The target is a CS domain-containing protein from Pseudomonadota, possibly just one domain of it. Its binding site combines a stretch of β-strands with neighbouring loops and the end of the chain.

Target sequence: MSWAQSTGHIGHGGGSDGASCIKAKISRFKPEHLATVAPGSEFSFAASGSNGPGHIHVSIKQQPIDVTFEDKETFYLVKGKLPDGIKNTVVRISVMLKSKVSKCDAEDGWLLKVSE

Starting antibody Fv: VH: QVQLVQSGAEVKKPGSSVKVSCKASGYTSKDETISWVRQAPGQGLEWIGGIDVYRGKANYNAKFQGRVTITVDKSTTTAYMELSSLRSEDTAVYFCARVIYNEDEYQDVVWGQGTTVTVSS VL: DIQMTQSPSSLSASVGDRVTITCKASQSISNSLAWYQQKPGKAPKFLIYAASNRASGVPDRFSGSGSGTDFTLTISSLQPEDFATYFCQQTDSLTYTFGQGTKLEIK

Structure prediction before any mutation:
Amino acid sequence: MSWAQSTGHIGHGGGSDGASCIKAKISRFKPEHLATVAPGSEFSFAASGSNGPGHIHVSIKQQPIDVTFEDKETFYLVKGKLPDGIKNTVVRISVMLKSKVSKCDAEDGWLLKVSE
Amino acid sequence: QVQLVQSGAEVKKPGSSVKVSCKASGYTSKDETISWVRQAPGQGLEWIGGIDVYRGKANYNAKFQGRVTITVDKSTTTAYMELSSLRSEDTAVYFCARVIYNEDEYQDVVWGQGTTVTVSS
Amino acid sequence: DIQMTQSPSSLSASVGDRVTITCKASQSISNSLAWYQQKPGKAPKFLIYAASNRASGVPDRFSGSGSGTDFTLTISSLQPEDFATYFCQQTDSLTYTFGQGTKLEIK
Repeated sequence: MSWAQSTGHIGHGGGSDGASCIKAKISRFKPEHLATVAPGSEFSFAASGSNGPGHIHVSIKQQPIDVTFEDKETFYLVKGKLPDGIKNTVVRISVMLKSKVSKCDAEDGWLLKVSE
Repeated sequence: QVQLVQSGAEVKKPGSSVKVSCKASGYTSKDETISWVRQAPGQGLEWIGGIDVYRGKANYNAKFQGRVTITVDKSTTTAYMELSSLRSEDTAVYFCARVIYNEDEYQDVVWGQGTTVTVSS
Repeated sequence: DIQMTQSPSSLSASVGDRVTITCKASQSISNSLAWYQQKPGKAPKFLIYAASNRASGVPDRFSGSGSGTDFTLTISSLQPEDFATYFCQQTDSLTYTFGQGTKLEIK
């Protein structure tokens, strides 16, 4: 008697490896995480590994925030302002960095305490 | 919910170091910090320092700058506080506290049970 | 660093009393103030955040108020389990500091 092996072949996994694209990231938050700031304060961060400025999206309380970009050769310096009306609360500045390959997309952010 | 479990009591000699651990159980988020607070016998609460768990950035009370190191091991959700050059004045109960911020203004603080550190000759 | 000064250092009160504890900051901290309760041999218990918001599970008799530099914790009708030491903490800067504590004793 004999057992037939019915195990399927493992496909060649070039697409399943995590090594083929540059993961985007943010750093250099200003003001720093959990800092207290006045309403309408400016914020900034460094974005690296993104496919250019059109692929950097910032939101606060799910509202898109207009930002400016400065090319620093190895990263973009991204700047924006807190929306009017955000006061006396804690908000997250949410950042989505889109890649040409969606598995290298990144979502990150940080918190600011907004005074009266 | 989430608990903080600290390492056991320590008896140390002057000039040595102590490293206290604080293990979080359950759920962990990107927006939490671990603070370290001590209380000498019969005295009030003294903030030592804290760490942003996700980003690994520590901040210290200037009184302890140069003698304290706060770290986190994200894979085990364990924070550590190491205090060096111990003196008798460092005899205290050492607490960790997990501070959780919600962007809708909710805040919560969960405390560990405390770790007694005794410094004596 | 922002210094926090509590008054009084201790007080005696009876069950049913209304008690007020004050906390003063050395500079404006907006509403970035927390209150804690601590019983002997125990870890502190989180009571109030952002000057006036009760933490989960904190009884209605506890209320906080104030903004800027002057803050109060009020217990409207003191219960036996409320005899403890109370601490304020500024949460404005990242180098959080506590007040020295107020010991509330049974009269």

The strands contribute residues such as Thr89, Arg92, Leu111 and Lys113, flanked by a loop carrying Glu32 to Thr36 and by the terminal Ser115 and Glu116. Target residues have no prefix, while the binder's heavy and light chains are marked H: and L: and each numbered sequentially. All structures and changes in binding were computed, not measured. Each edit was made on the best design so far, called the parent.

## Round 1: H:Glu103 to Asp

H:Glu103, in CDR-H3, lay against Val91 and Arg92 and hydrogen-bonded to the Arg92 backbone. When we introduced Asp, what we saw was looser predicted binding. The variant could not be placed reliably on the target. Asp keeps the charge but is one carbon shorter, so reach may have mattered.

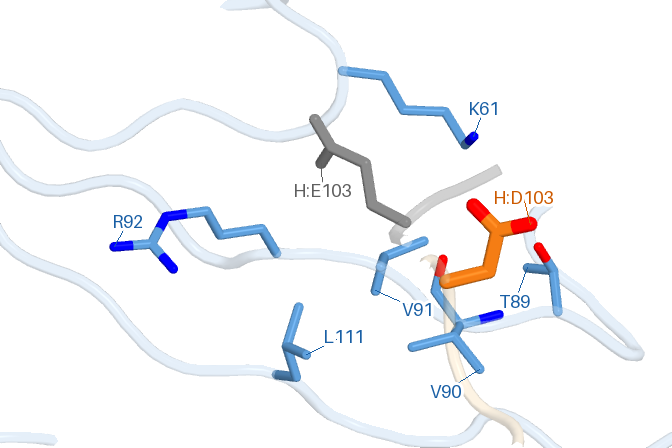
H:Glu103 (gray) to Asp (orange), overlaid on the parent's pose, with target residues including Val91 and Arg92 in blue. Here and below, any dashes link polar atoms that lie close in one sampled model; the description keeps to bonds found in a majority of the models.

## Round 2: L:Ser30 to Tyr

L:Ser30, in CDR-L1, only grazed Ser115 and Glu116. With Tyr set against the parent, the predicted advantage went to the parent. No dependable structure emerged, but a large ring may have crowded the end of the target chain.

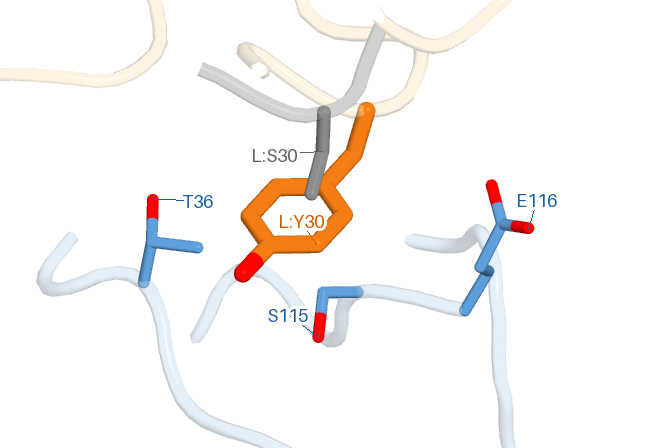
L:Ser30 to Tyr, near Thr36, Ser115 and Glu116.

## Round 3: H:Tyr54 to Lys

H:Tyr54, in CDR-H2, made only glancing contact with Asp108. When Lys was introduced, the modelled complex was weaker. Its geometry was uncertain, so there was no evidence that the new positive charge paired with Asp108, and the contacts did not explain the loss.

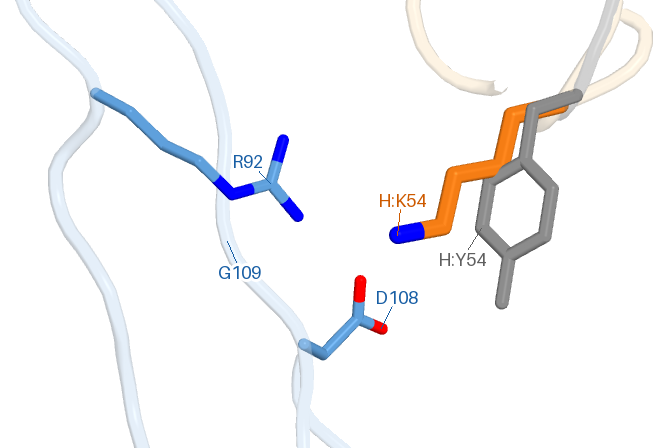
H:Tyr54 to Lys, overlaid on the parent's pose near Arg92, Asp108 and Gly109.

## Round 4: H:Glu103 to Tyr

Tyr replaced the glutamate beside Val91 and Arg92. The edit left the antibody a weaker predicted binder. Its new contacts were unclear, though a bulky neutral ring probably could not reproduce the carboxylate's hydrogen bond to the backbone.

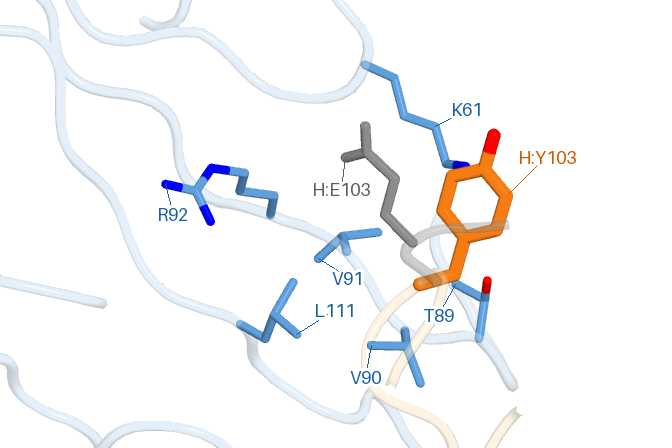
H:Glu103 to Tyr, overlaid on the parent's pose near Val91 and Arg92.

## Round 5: L:Ser30 to Asn

This edit put Asn where serine brushed Ser115 and Glu116. What followed was looser computed binding. The variant had no trustworthy placement; as with Tyr, extra size may have been the difficulty.

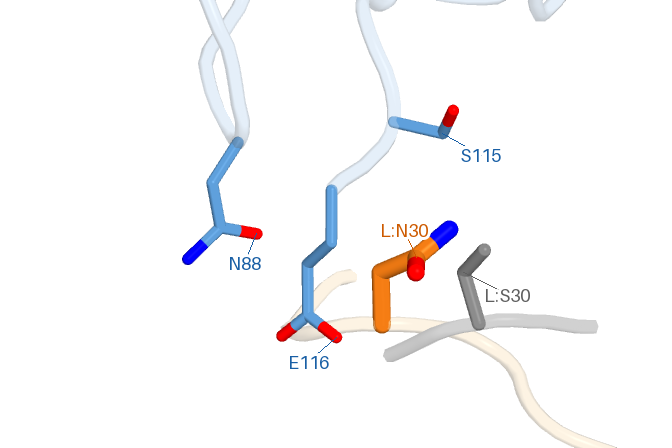
L:Ser30 to Asn, near Asn88, Ser115 and Glu116.

## Round 6: H:Arg55 to Ser

H:Arg55, in CDR-H2, rested on Phe29 and His33 and hydrogen-bonded to His33 and the Gly109 backbone, although it sat near the like-charged Arg92. Between the Ser variant and the parent, the prediction favored the parent. The new arrangement was unresolved, but losing arginine's reach plausibly cost more than easing the repulsion gained.

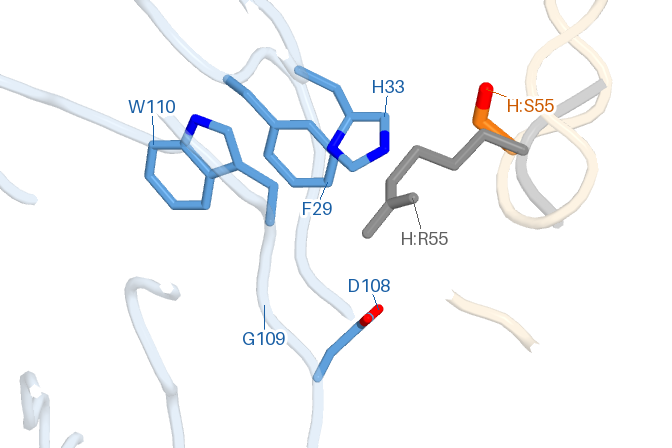
H:Arg55 to Ser, overlaid on the parent's pose near Phe29, His33 and Gly109.

## Round 7: H:Asp104 to Trp

H:Asp104, in CDR-H3, formed a salt bridge with Lys61. With Trp in its place, the predicted complex was weaker. Where the ring settled was uncertain. Trp cannot form that charge pair, and its bulk may have added to the cost.

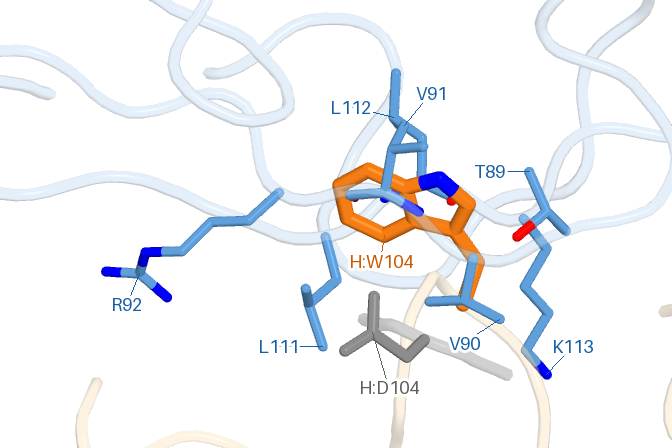
H:Asp104 to Trp, overlaid on the parent's pose near Val90, Arg92 and Leu111.

## Round 8: H:Thr33 to Ser

H:Thr33, in CDR-H1, just reached Leu34. Changing it to Ser left a weaker binder in the model. No reliable contacts were available to explain this, though threonine's methyl group may have helped support the loop.

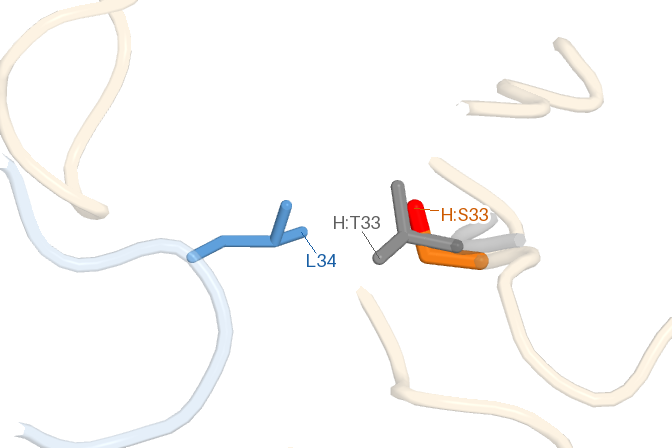
H:Thr33 to Ser, beside Leu34.

## Round 9: H:Asp52 to Ile

H:Asp52, in CDR-H2, sat against His33. When we introduced Ile, predicted binding loosened. The complex could not be modelled with confidence, but a branched hydrocarbon may suit the polar histidine less well than a small acid does.

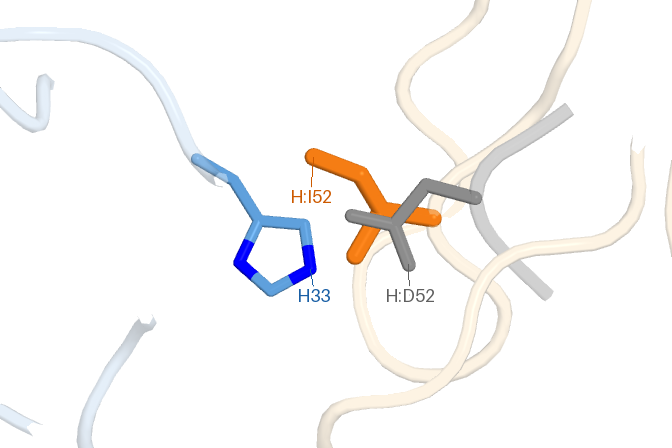
H:Asp52 to Ile, beside His33.

## Round 10: H:Glu103 to Ile

Ile replaced the glutamate that touched Val91 and Arg92. In predicted binding, the advantage lay with the parent, and the variant's placement was uncertain. Since Asp, Tyr and Ile all fell short, the position seemed to need length and a carboxylate together.

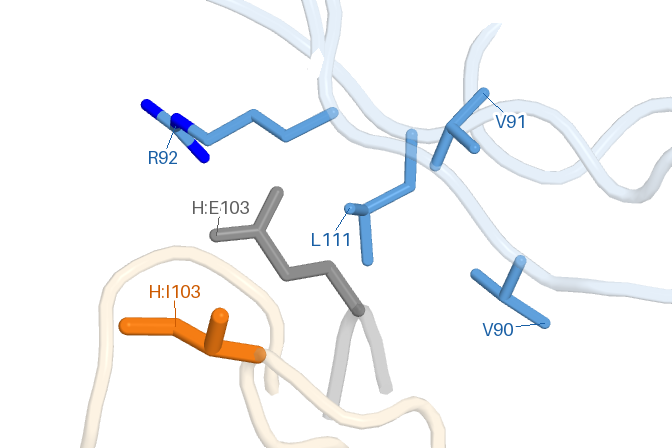
H:Glu103 to Ile, overlaid on the parent's pose near Val91 and Arg92.

## Round 11: H:Arg55 to Asp

This edit reversed the charge of the residue contacting Phe29, His33 and Gly109. With Asp introduced, the computed complex was weaker and its structure poorly defined. An acid might have attracted Arg92, but Asp, like Ser, was probably too short to replace arginine's contacts. The starting design remained the parent.

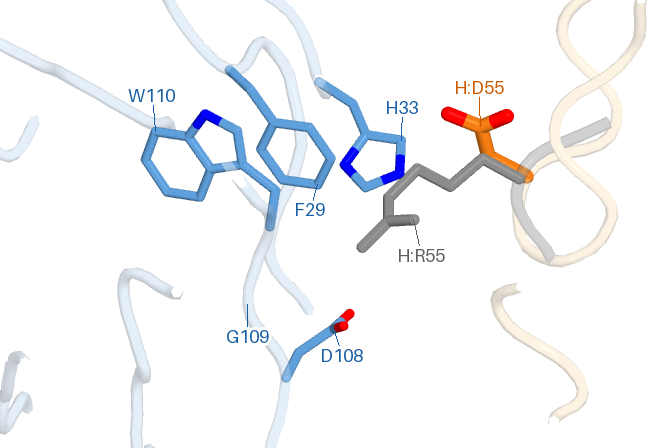
H:Arg55 to Asp, overlaid on the parent's pose near Phe29, His33 and Gly109.

## Round 12: L:Ser32 to Phe

L:Ser32, in CDR-L1, had no consistent contact with the target. Phe left the antibody a far stronger predicted binder, and this variant became the parent.

The ring packed against Thr89, Lys113 and Val114, probably covering nonpolar surface that serine could not reach. Nearby, L:Ser28 gained a hydrogen bond to Glu116, L:Ser30 to the Glu116 backbone, and L:Asp92 to Thr36. Meanwhile, H:Glu103 lost its packing against Arg92, and L:Ser67 its hydrogen bond to Glu116.

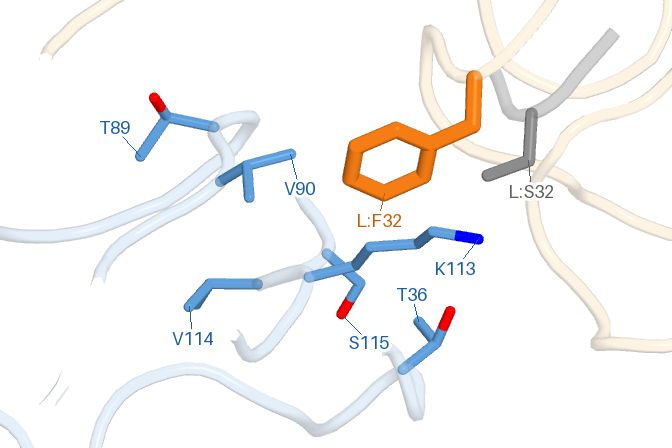
L:Ser32 to Phe, near Thr89, Lys113 and Val114.

## Round 13: L:Ser30 to Asn

In the new parent, L:Ser30 nestled against Ser115 and Glu116 and bonded to the latter's backbone. When we introduced Asn here, we saw looser predicted binding.

Asn kept only the Ser115 contact. The bond from L:Ser28 to Glu116 disappeared, as did the packing of L:Phe32 against Thr89 and L:Asp92 against Thr36, although H:Asp31 gained packing against Arg92. The larger side chain seemed to unsettle its light-chain neighbours.

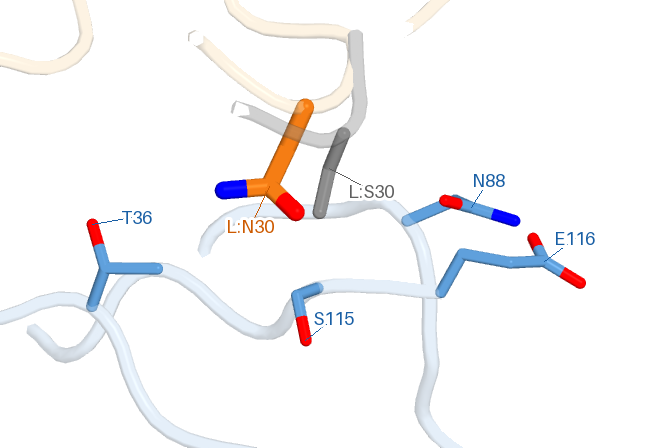
L:Ser30 to Asn, near Thr36, Ser115 and Glu116.

## Round 14: L:Thr91 to Tyr

L:Thr91, in CDR-L3, hydrogen-bonded to Lys113 through its backbone. With Tyr set against the parent, the predicted advantage went to the variant, which was carried forward.

The backbone bond persisted, and the ring added no steady target contact. Elsewhere, H:Arg55 gained a salt bridge with Asp108, and L:Tyr96 lost a hydrogen bond to Lys113. These contacts did not clearly explain the gain, which may have come indirectly through loop shape.

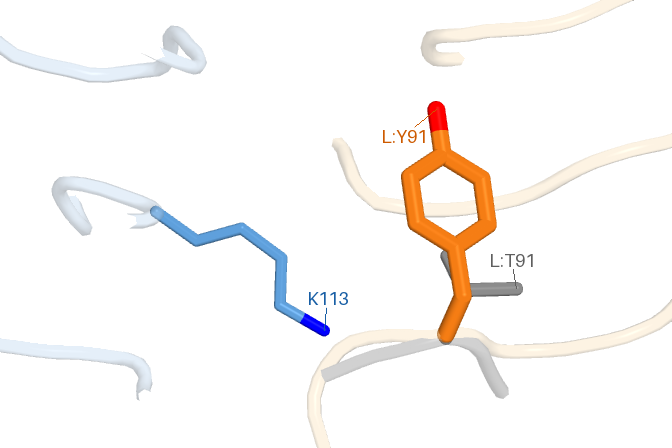
L:Thr91 to Tyr, beside Lys113.

## Round 15: L:Asp92 to Tyr

L:Asp92, also in CDR-L3, touched and hydrogen-bonded to Thr36, while its backbone bonded to Thr36 and Lys113. When Tyr was introduced, the modelled complex was tighter, and the edit was kept.

Tyr retained the packing and backbone bond to Thr36 but lost the other bonds, so contacts alone did not account for the result. Burying a neutral ring may have cost less than stripping water from a carboxylate.

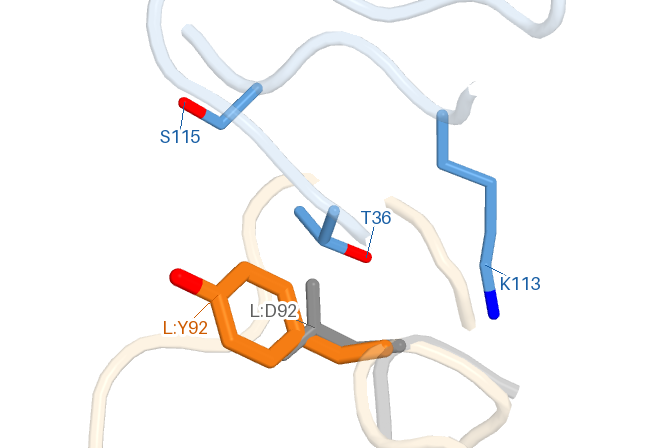
L:Asp92 to Tyr, near Thr36, Lys113 and Ser115.

## Round 16: H:Glu105 to Gly

H:Glu105, in CDR-H3, had contacted Thr89 in the starting design but had no steady partner in this parent. Gly left the antibody about an equally good predicted binder, and the parent stayed. Glycine merely brushed Val90, and the tie suggested that the glutamate side chain was contributing little.

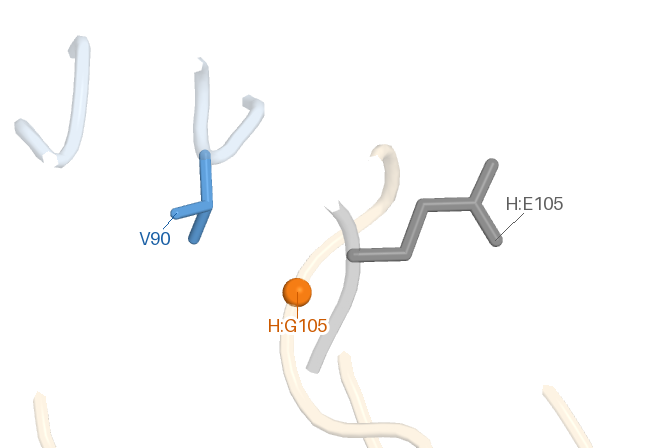
H:Glu105 to Gly, beside Val90.

## Round 17: L:Phe32 to Val

L:Phe32 lay against Thr89, Lys113 and Val114. When we introduced Val, the prediction was looser binding, so Phe stayed.

Val only skimmed Thr36 and Lys113. L:Asn31 gained a hydrogen bond to Asn88 and L:Tyr91 gained packing against Lys113, without making up the difference. Taken with Ser, this suggested that the position needed the ring's size as well as a nonpolar surface.

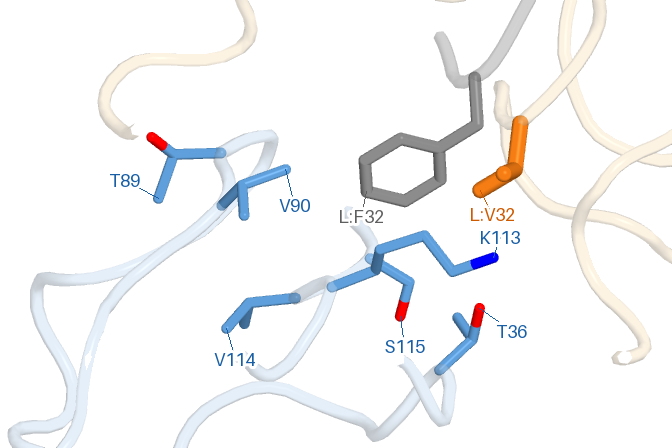
L:Phe32 to Val, near Thr36, Thr89, Lys113 and Val114.

## What the predictions favor

The best design carried L:Ser32 to Phe, L:Thr91 to Tyr and L:Asp92 to Tyr. Its predicted binding was far better than the starting design's, and its interface was modelled with confidence.

Final sequence: VH: QVQLVQSGAEVKKPGSSVKVSCKASGYTSKDETISWVRQAPGQGLEWIGGIDVYRGKANYNAKFQGRVTITVDKSTTTAYMELSSLRSEDTAVYFCARVIYNEDEYQDVVWGQGTTVTVSS VL: DIQMTQSPSSLSASVGDRVTITCKASQSISNFLAWYQQKPGKAPKFLIYAASNRASGVPDRFSGSGSGTDFTLTISSLQPEDFATYFCQQYYSLTYTFGQGTKLEIK

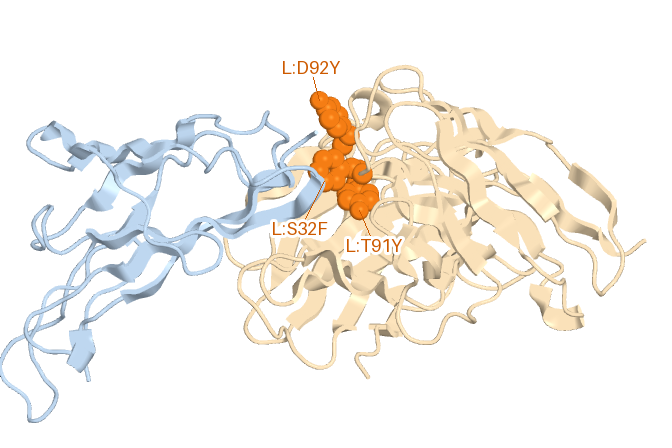
The final complex, with the target pale blue, the binder pale orange and side chains that differ from the start as orange spheres.

On the light chain, the predictions favor a large nonpolar ring at L:32, where Phe covered Thr89, Lys113 and Val114 and gave the largest gain. They also favor Tyr at L:91 and L:92, whose backbones bonded to Lys113 and Thr36 respectively, though the reasons were less clear. At L:30, against the target's chain end, they favor a small serine over Asn or Tyr.

On the heavy chain, they favor a long arginine at H:55, reaching Phe29 and Gly109, and a small acid at H:52 beside His33. The final interface also included salt bridges from H:Asp31 to Arg92 and H:Lys57 to Glu32, with H:Tyr101 packed against Leu34, Val90 and Leu111, but these positions were never varied.

The edits to avoid, by these predictions, are shrinking L:Phe32 or H:Arg55, enlarging L:Ser30, and putting a hydrocarbon such as Ile at H:52. H:Thr33, H:Tyr54, H:Glu103 and H:Asp104 also seem safest kept, although they were tested only in the starting design and were not among the final interface's main contacts.